# Reshaping a minibinder for glutathione S-transferase

We begin with a 69-residue minibinder of three helices, set against a glutathione S-transferase from Pseudoalteromonas arctica. Its first helix lies along a largely hydrophobic surface, while the other helices and an N-terminal loop add contacts around it. Nothing here comes from an experiment: the structures and all effects on binding are computed.

The target: MPVSTKVQKVSALIDAELQVWDSLAICEYINDAYLSNAAWPTDSVQRAIARSLSAEMHSSFMALRNEMPMNIRATRKVELSAAAKKDLARIDEIFATQQARYPNAWLFGEFSIADAMYAPVVLRLKTYQISLSTASEHYCQHVLSCPTLQQWIIGSSKETDIVACDEAGVDVI

The starting design: MKPRDVYINSAAFQVLFAAERYIKKLDKKTRPPLIRFLEYWLASEDDLDEEERSIAEEILRRMRDDDPV

Backbone model:
Amino acid sequence: MPVSTKVQKVSALIDAELQVWDSLAICEYINDAYLSNAAWPTDSVQRAIARSLSAEMHSSFMALRNEMPMNIRATRKVELSAAAKKDLARIDEIFATQQARYPNAWLFGEFSIADAMYAPVVLRLKTYQISLSTASEHYCQHVLSCPTLQQWIIGSSKETDIVACDEAGVDVI
Amino acid sequence: MKPRDVYINSAAFQVLFAAERYIKKLDKKTRPPLIRFLEYWLASEDDLDEEERSIAEEILRRMRDDDPV
């Protein structure tokens, strides 16, 4: 299976001959070209771990991704497969381990590309009302308290789903 | 009654979240090149629907207007 079947969908041109694709590669390019390499941990060991965790997020967790779509303005309920529960157990392990080292902070203390890679998981957990261990929940709350994400979830438009959904006051489920 | 579903492409989300978090650390003369890169990238992205594009454009607007509230 070609690795790049959907990769071209995230590519960008900076000059006529350069394309960068794949979200992790784009984040690395931005870091190199525009951020003076500030988007990874300064310590070389932590930076290697951050890249490893980022690559793991990028290449794994298929059941979690399939069963918990990123639906940022909804609250939903889902019954997870054994495979998705296994994915969540690994997520919980990652978050709890990093929270033990960097309490009440981003995965590696300061915000890094690793947090950008894992923030979609936090939003999926919020939508589907899934709780992790106490340590991991501290990380999730740190992410969710970020004003940037709150603005994405709420939106800056005055338009509401209620107006679009229904004139009859229906609902339901 | 269900709220309206708003599905987000997670790859676009990852890139935009990283960019927005770091652009506030850049001085004002170094921000335009990053914003232009993101504009090119967003314009070339065929898989975003109208709602996703609206969210992305609001994020870009905030990057241009980055004063604290």

On binder helix 1, Phe13 and Phe17 share target Ala119, Leu149 and Trp152, and Gln14 hydrogen-bonds to target Ser23. Helix 2 covers target Ile26, Ile30 and Tyr34, and the N-terminal loop pairs its backbone with target Met70 and Ile72. This is our working design until a variant improves on it.

## 1. Leu38→Asn

Leu38, on binder helix 2, only grazes target Ile30. With asparagine there, predicted binding is far worse than the working design's. No reliable pose emerges, so we can only infer a reason: a short polar side chain may undermine the helix or its hydrophobic packing.

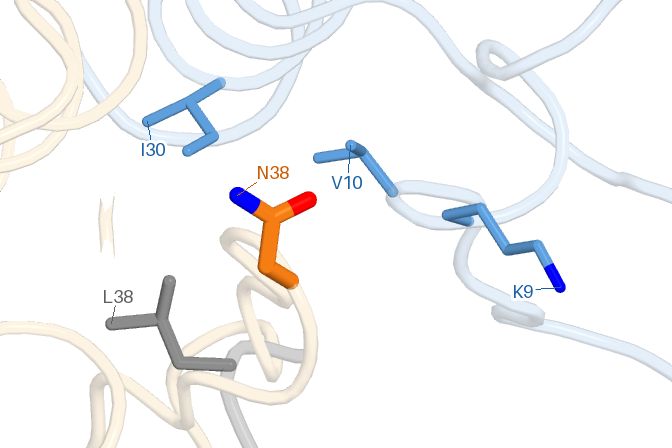
Leu38→Asn laid onto the earlier pose, with the old side chain gray, the new one orange, and target Lys9, Val10 and Ile30 blue. In every panel, a dashed line is a polar contact in that particular model; the text goes by what most predictions agree on, which may be fewer bonds.

## 2. Leu34→Gly, Asp47→Ser, Ile59→Gln

Binder Leu34 rests against target Ile30 and Tyr34, binder Ile59 meets target Trp152, and Asp47 has no lasting partner. With the working design as baseline, these swaps sharply lower predicted affinity. The binder's placement becomes uncertain. Lost hydrophobic contact and a helix loosened by glycine are both plausible causes.

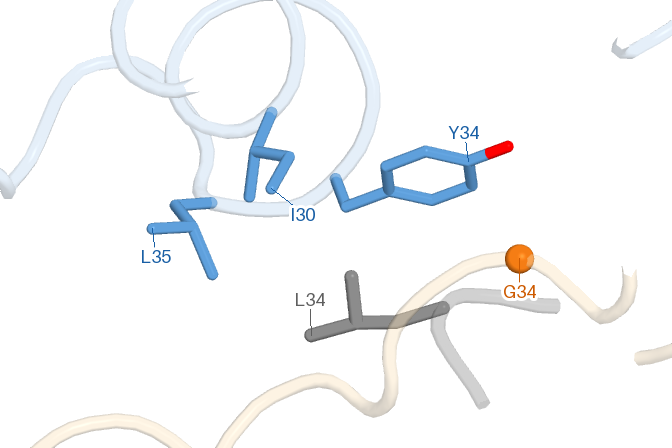
Leu34→Gly laid onto the earlier pose, with target Ile30, Tyr34 and Leu35.

## 3. Lys2→Gln

Lys2, in the binder's N-terminal loop, has no regular contact with the target. The swap is predicted to leave binding about the same. Gln2 hydrogen-bonds to target Arg76, but such a bond may gain little over bonding to water. We keep lysine.

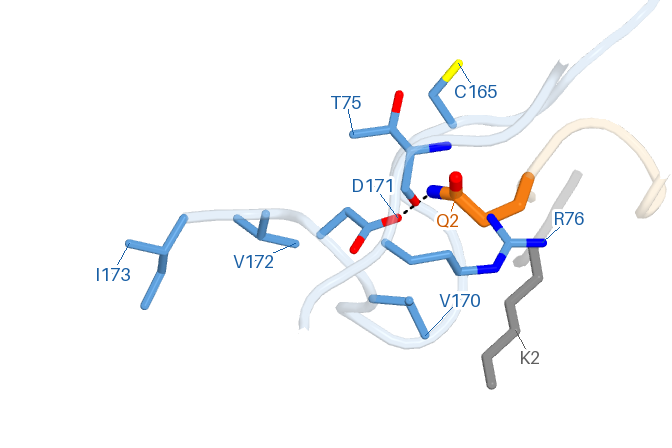
Lys2→Gln, with target residues including Thr75 and Arg76.

## 4. Lys2→Asp, Ala11→Tyr, Leu16→Phe

In the binder, Lys2 is free, Ala11 brushes target Ser23, and Leu16 brushes target Trp152. Set against the working design, this variant is a far weaker binder in the model.

Yet Asp2 forms a salt bridge with target Arg76, Tyr11 reaches target Ser23, His58 and Arg65, and Phe16 leans on target Trp152. The pose also shifts, so the larger rings may win their contacts by displacing the binder.

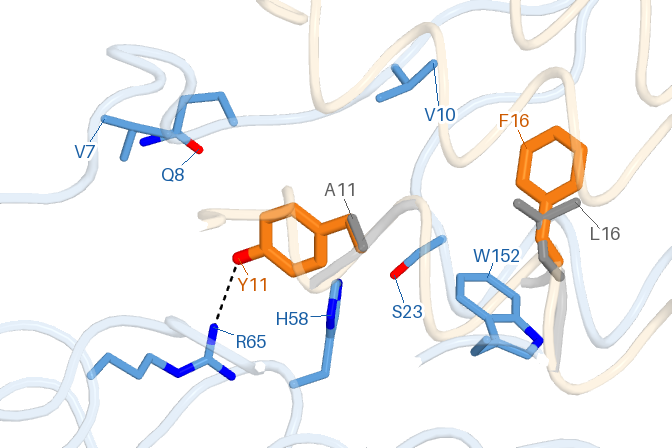
Ala11→Tyr and Leu16→Phe, with target residues including Ser23, His58, Arg65 and Trp152.

## 5. Phe13→Leu, Glu20→Pro, Glu51→Ala

Binder Phe13 nestles among target Met70, Ala119, Pro120, Leu123, Leu149 and Trp152. Binder Glu20 touches target Thr148, and Glu51 pairs with target Arg73. When these swaps are applied, binding is expected to weaken greatly. The model finds no dependable pose. Removing the ring, putting proline in a helix and losing a salt bridge could each contribute.

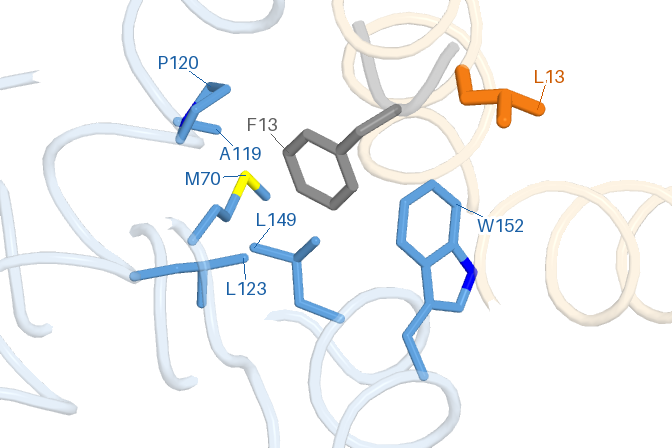
Phe13→Leu laid onto the earlier pose, with target Met70, Ala119, Pro120, Leu123, Leu149 and Trp152.

## 6. Lys2→Leu, Val15→Glu, Glu58→Leu

Binder Val15 sits against target Ser23 and Ile26, while Lys2 and Glu58 have no stable partners. Compared with the working design, modelled binding is far worse, and the pose is unresolved. Burying a charge beside target Ile26 is a likely cost, though that swap is not tested alone.

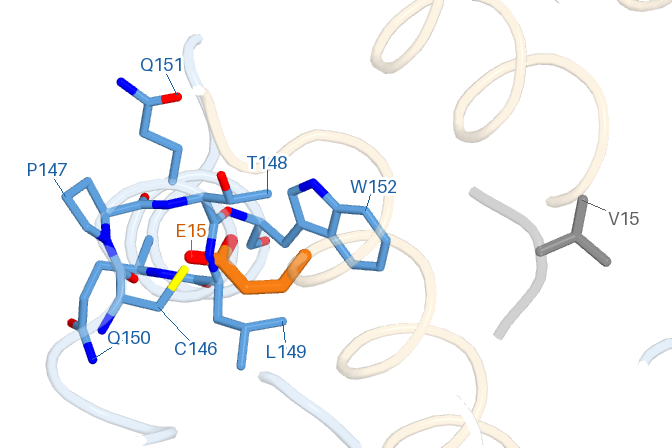
Val15→Glu laid onto the earlier pose, with target Cys146 through Trp152 drawn.

## 7. Ala18→Leu

Ala18, on binder helix 1, just reaches target Cys27, Phe111 and Ala116. Relative to the working design, leucine raises predicted affinity. Leu18 settles against target Cys27, Ile30, Leu35 and Ile113, apparently filling hydrophobic space that a methyl group leaves open. We carry this swap forward.

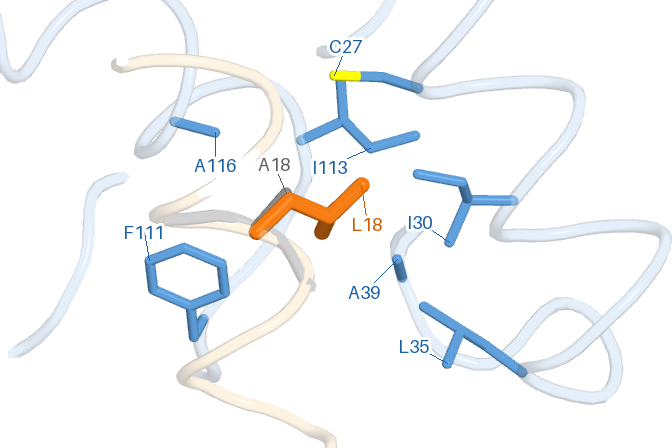
Ala18→Leu, with target residues including Cys27, Ile30, Leu35 and Ile113.

## 8. Asp5→Met, Arg21→Trp, Lys25→Val

Binder Asp5 hydrogen-bonds to target Asn71 and forms a salt bridge with target Arg76. Binder Arg21 lies on target Phe111, and Lys25 is unengaged. These swaps are predicted to make the design bind worse.

Met5 gives up the polar bonds, while Trp21 spreads over target Trp106, Phe111 and Cys146. The binder moves, and its Ile8 loses the backbone bond to target Met70. Either the altered loop or the bulky indole might drive that movement.

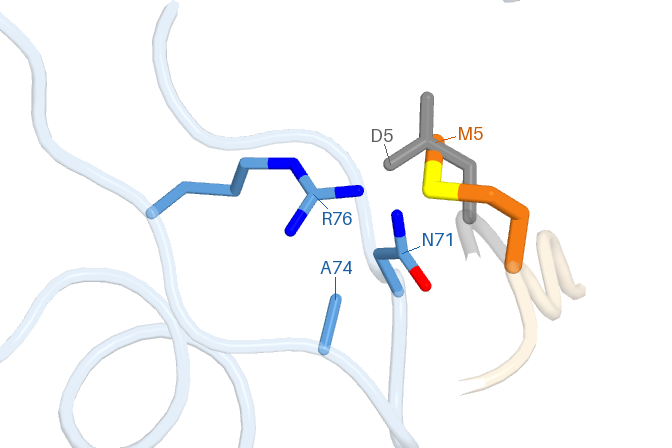
Asp5→Met, with target Asn71, Ala74 and Arg76.

## 9. Glu45→Gln

Glu45 sits in a binder loop without a consistent target contact. This variant is computed to bind about as well as the working design. Gln45 hydrogen-bonds to the backbone of target Gln19, but again a peripheral bond seems to buy little. Glutamate stays.

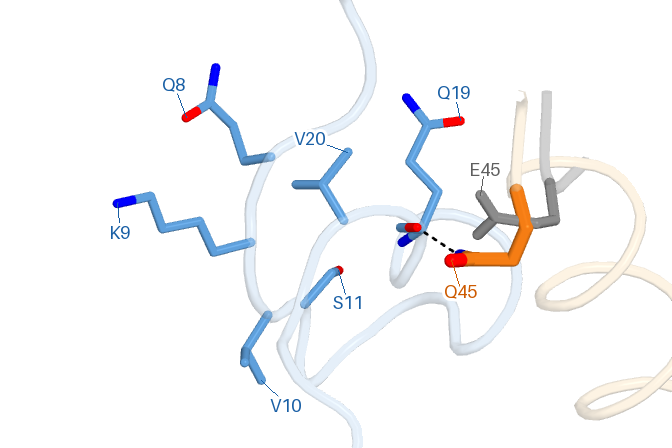
Glu45→Gln, with target Gln8 through Ser11, Gln19 and Val20.

## 10. Asp47→Leu

Asp47, in the same binder loop, also lacks a partner. With leucine in its place, binding is expected to weaken. Leu47 merely skims target Ala12, but the pose changes, parting binder Ile8 from its packing on target Met70, and binder Phe13 from target Ala119. The local contacts do not explain the shift.

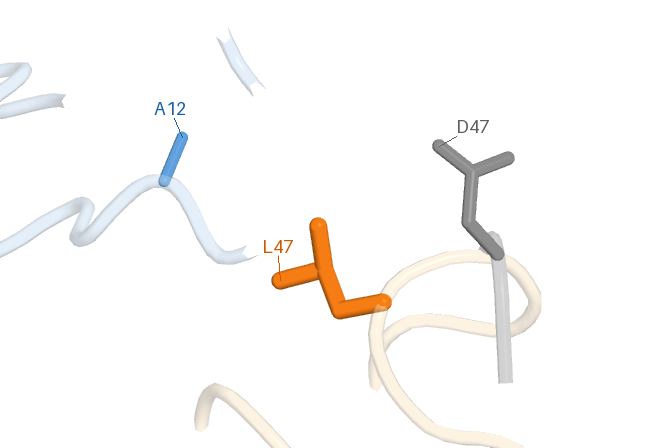
Asp47→Leu and target Ala12, with the old binder laid onto the new pose.

## 11. Asp5→Glu, Tyr7→Arg, Pro33→Ala

In the binder, Asp5 holds target Asn71 and Arg76, Tyr7 covers target Pro69 and Asn71, and Pro33 meets target Tyr34. Against the working design, predicted binding comes out roughly equal, so we adopt none of these swaps.

Ala33 keeps its contact, but Glu5 and Arg7 let go, and the loop loses backbone bonds. Gains elsewhere, including a hydrogen bond from binder Ser10 to target Arg124, may compensate.

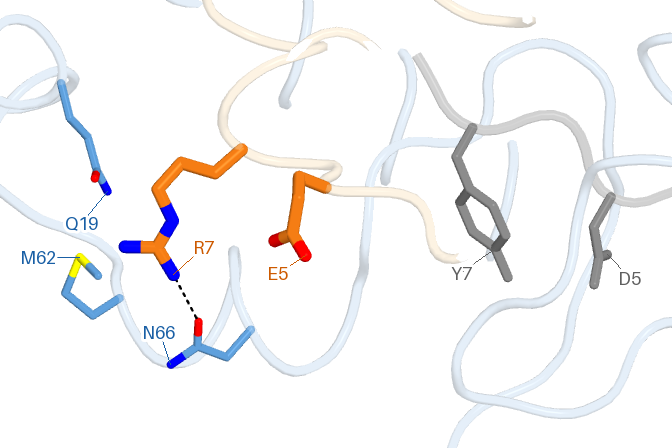
Asp5→Glu and Tyr7→Arg, with target Gln19, Met62 and Asn66 and the old binder laid onto the new pose.

## 12. Val6→Ala, Asp46→Trp, Ser54→Trp

Binder Val6 bonds through its backbone to target Asn71 and Ile72 and touches target Arg73. Binder Asp46 and Ser54 make no lasting contact. Together, the swaps lower predicted affinity from the working baseline.

Ala6 preserves those contacts, and neither tryptophan finds a partner. The pose shifts, and binder Ile8 leaves target Ile72, but we cannot tell which swap is responsible.

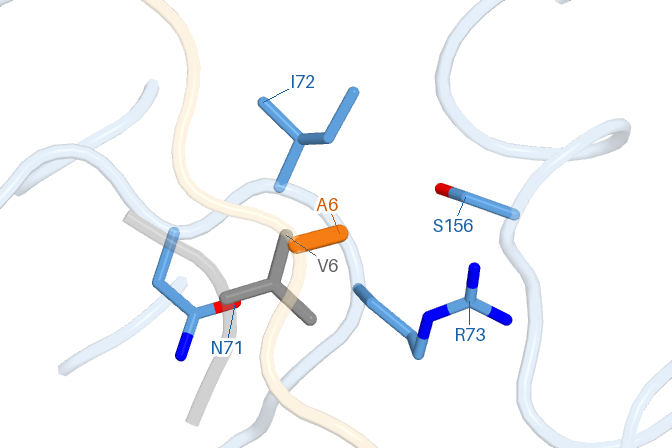
Val6→Ala, with target Asn71, Ile72, Arg73 and Ser156.

## 13. Glu20→Asp, Asp46→Ser, Ile55→Lys

Binder Glu20 hydrogen-bonds to target Thr148 and rests on target Trp152. Binder Asp46 is free, and Ile55 grazes target Arg73. With these swaps, the design is predicted to bind much as before. Asp20 reproduces glutamate's contacts, Ser46 stays free, and Lys55 makes only glancing contact, which probably explains the tie. The working design stands.

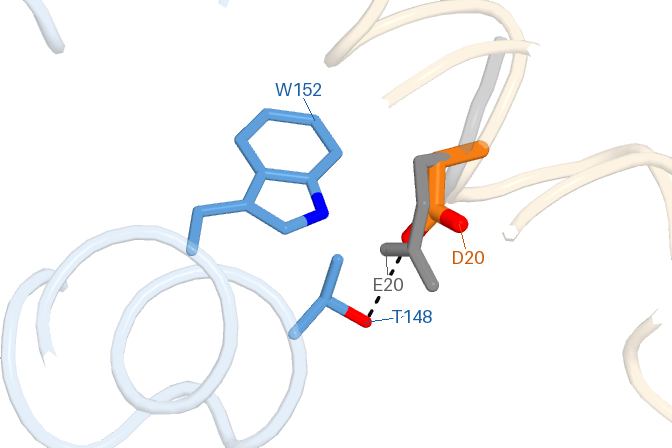
Glu20→Asp, with target Thr148 and Trp152.

## 14. Pro3→Arg, Asp5→Asn, Glu20→Gln

Binder Pro3 lightly touches target Arg73 and Arg76. Binder Asp5 engages target Asn71 and Arg76, and binder Glu20 engages target Thr148 and Trp152. Set against the working design, this variant is a stronger predicted binder, and we keep all three swaps.

The backbone of Arg3 bonds to target Arg76. Asn5 hydrogen-bonds to target Asn71 and Arg76, and Gln20 to target Gln151 and Trp152. Amides both donate and accept hydrogen bonds and shed water more cheaply than carboxylates, which may suit these edges. No single swap can take the credit.

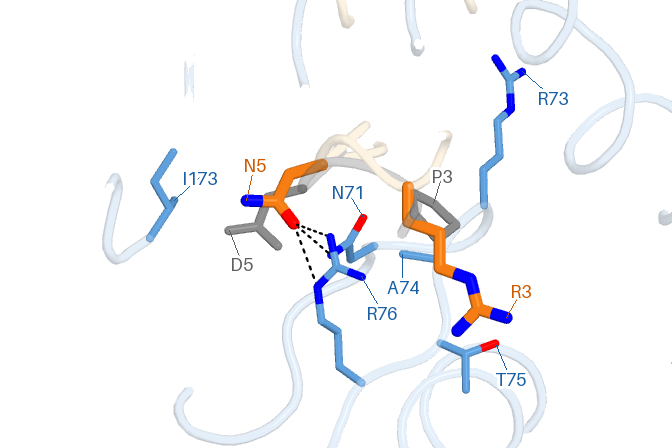
Pro3→Arg and Asp5→Asn, with target residues including Asn71, Arg73 and Arg76.

## 15. Tyr7→Gln

Binder Tyr7 lies against target Pro69 and Asn71. When glutamine replaces it, binding is expected to weaken. Gln7 retains only the Asn71 contact, and binder Arg3 and Ile8 lose their backbone bonds to the target. The ring may help seat this loop. Design 11 also loses the ring and loop bonds, yet ties, so other changes can perhaps offset the cost.

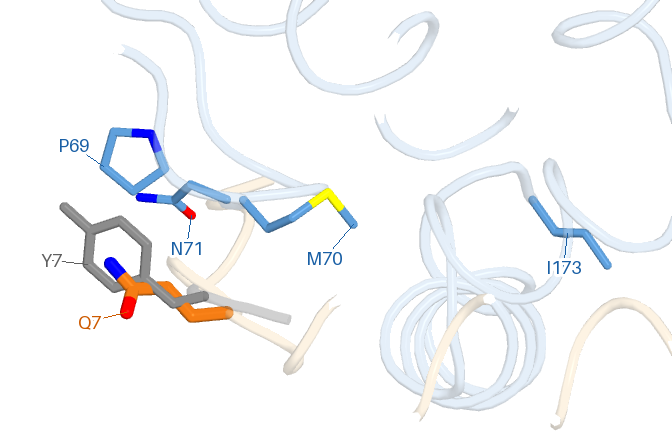
Tyr7→Gln, with target Pro69, Met70, Asn71 and Ile173.

## What this target wants

The best design is design 14, carrying Pro3→Arg, Asp5→Asn, Ala18→Leu and Glu20→Gln. Its predicted binding is far better than the start's, and its interface is modelled with confidence.

Its sequence: MKRRNVYINSAAFQVLFLAQRYIKKLDKKTRPPLIRFLEYWLASEDDLDEEERSIAEEILRRMRDDDPV

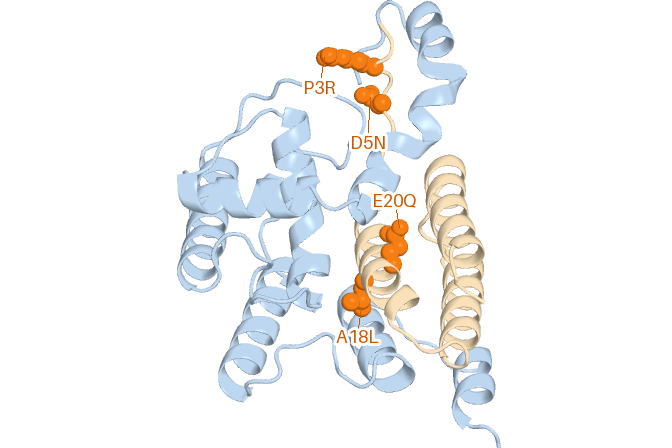
The final complex, with the target pale blue, the binder pale orange and the side chains that differ from the start as orange spheres.

The predictions favor a closely fitted hydrophobic center on binder helix 1: aromatic Phe13 and Phe17 around target Ala119, compact Val15 by target Ile26, and leucine at position 18, the only gain traced to a single swap. Binder Gln14 and Tyr22 add hydrogen bonds. Nonpolar Leu34, Phe37 and Trp41 cover the target's helix from Ile26 to Tyr34, while binder Ile55 and Ile59 meet target Trp152.

At the edges, they favor a loop bonded along target Met70 and Asn71, a ring at binder position 7, and Arg3 together with amides at positions 5 and 20.

They argue against asparagine at binder position 38 and leucine at 47. Less certainly, since the swaps come in groups, they disfavor glycine or proline in place of helical contact residues, charge at 15, and added large rings. Extra contacts alone are a poor guide: the predictions favor those that fill available space while leaving the binder seated where it is.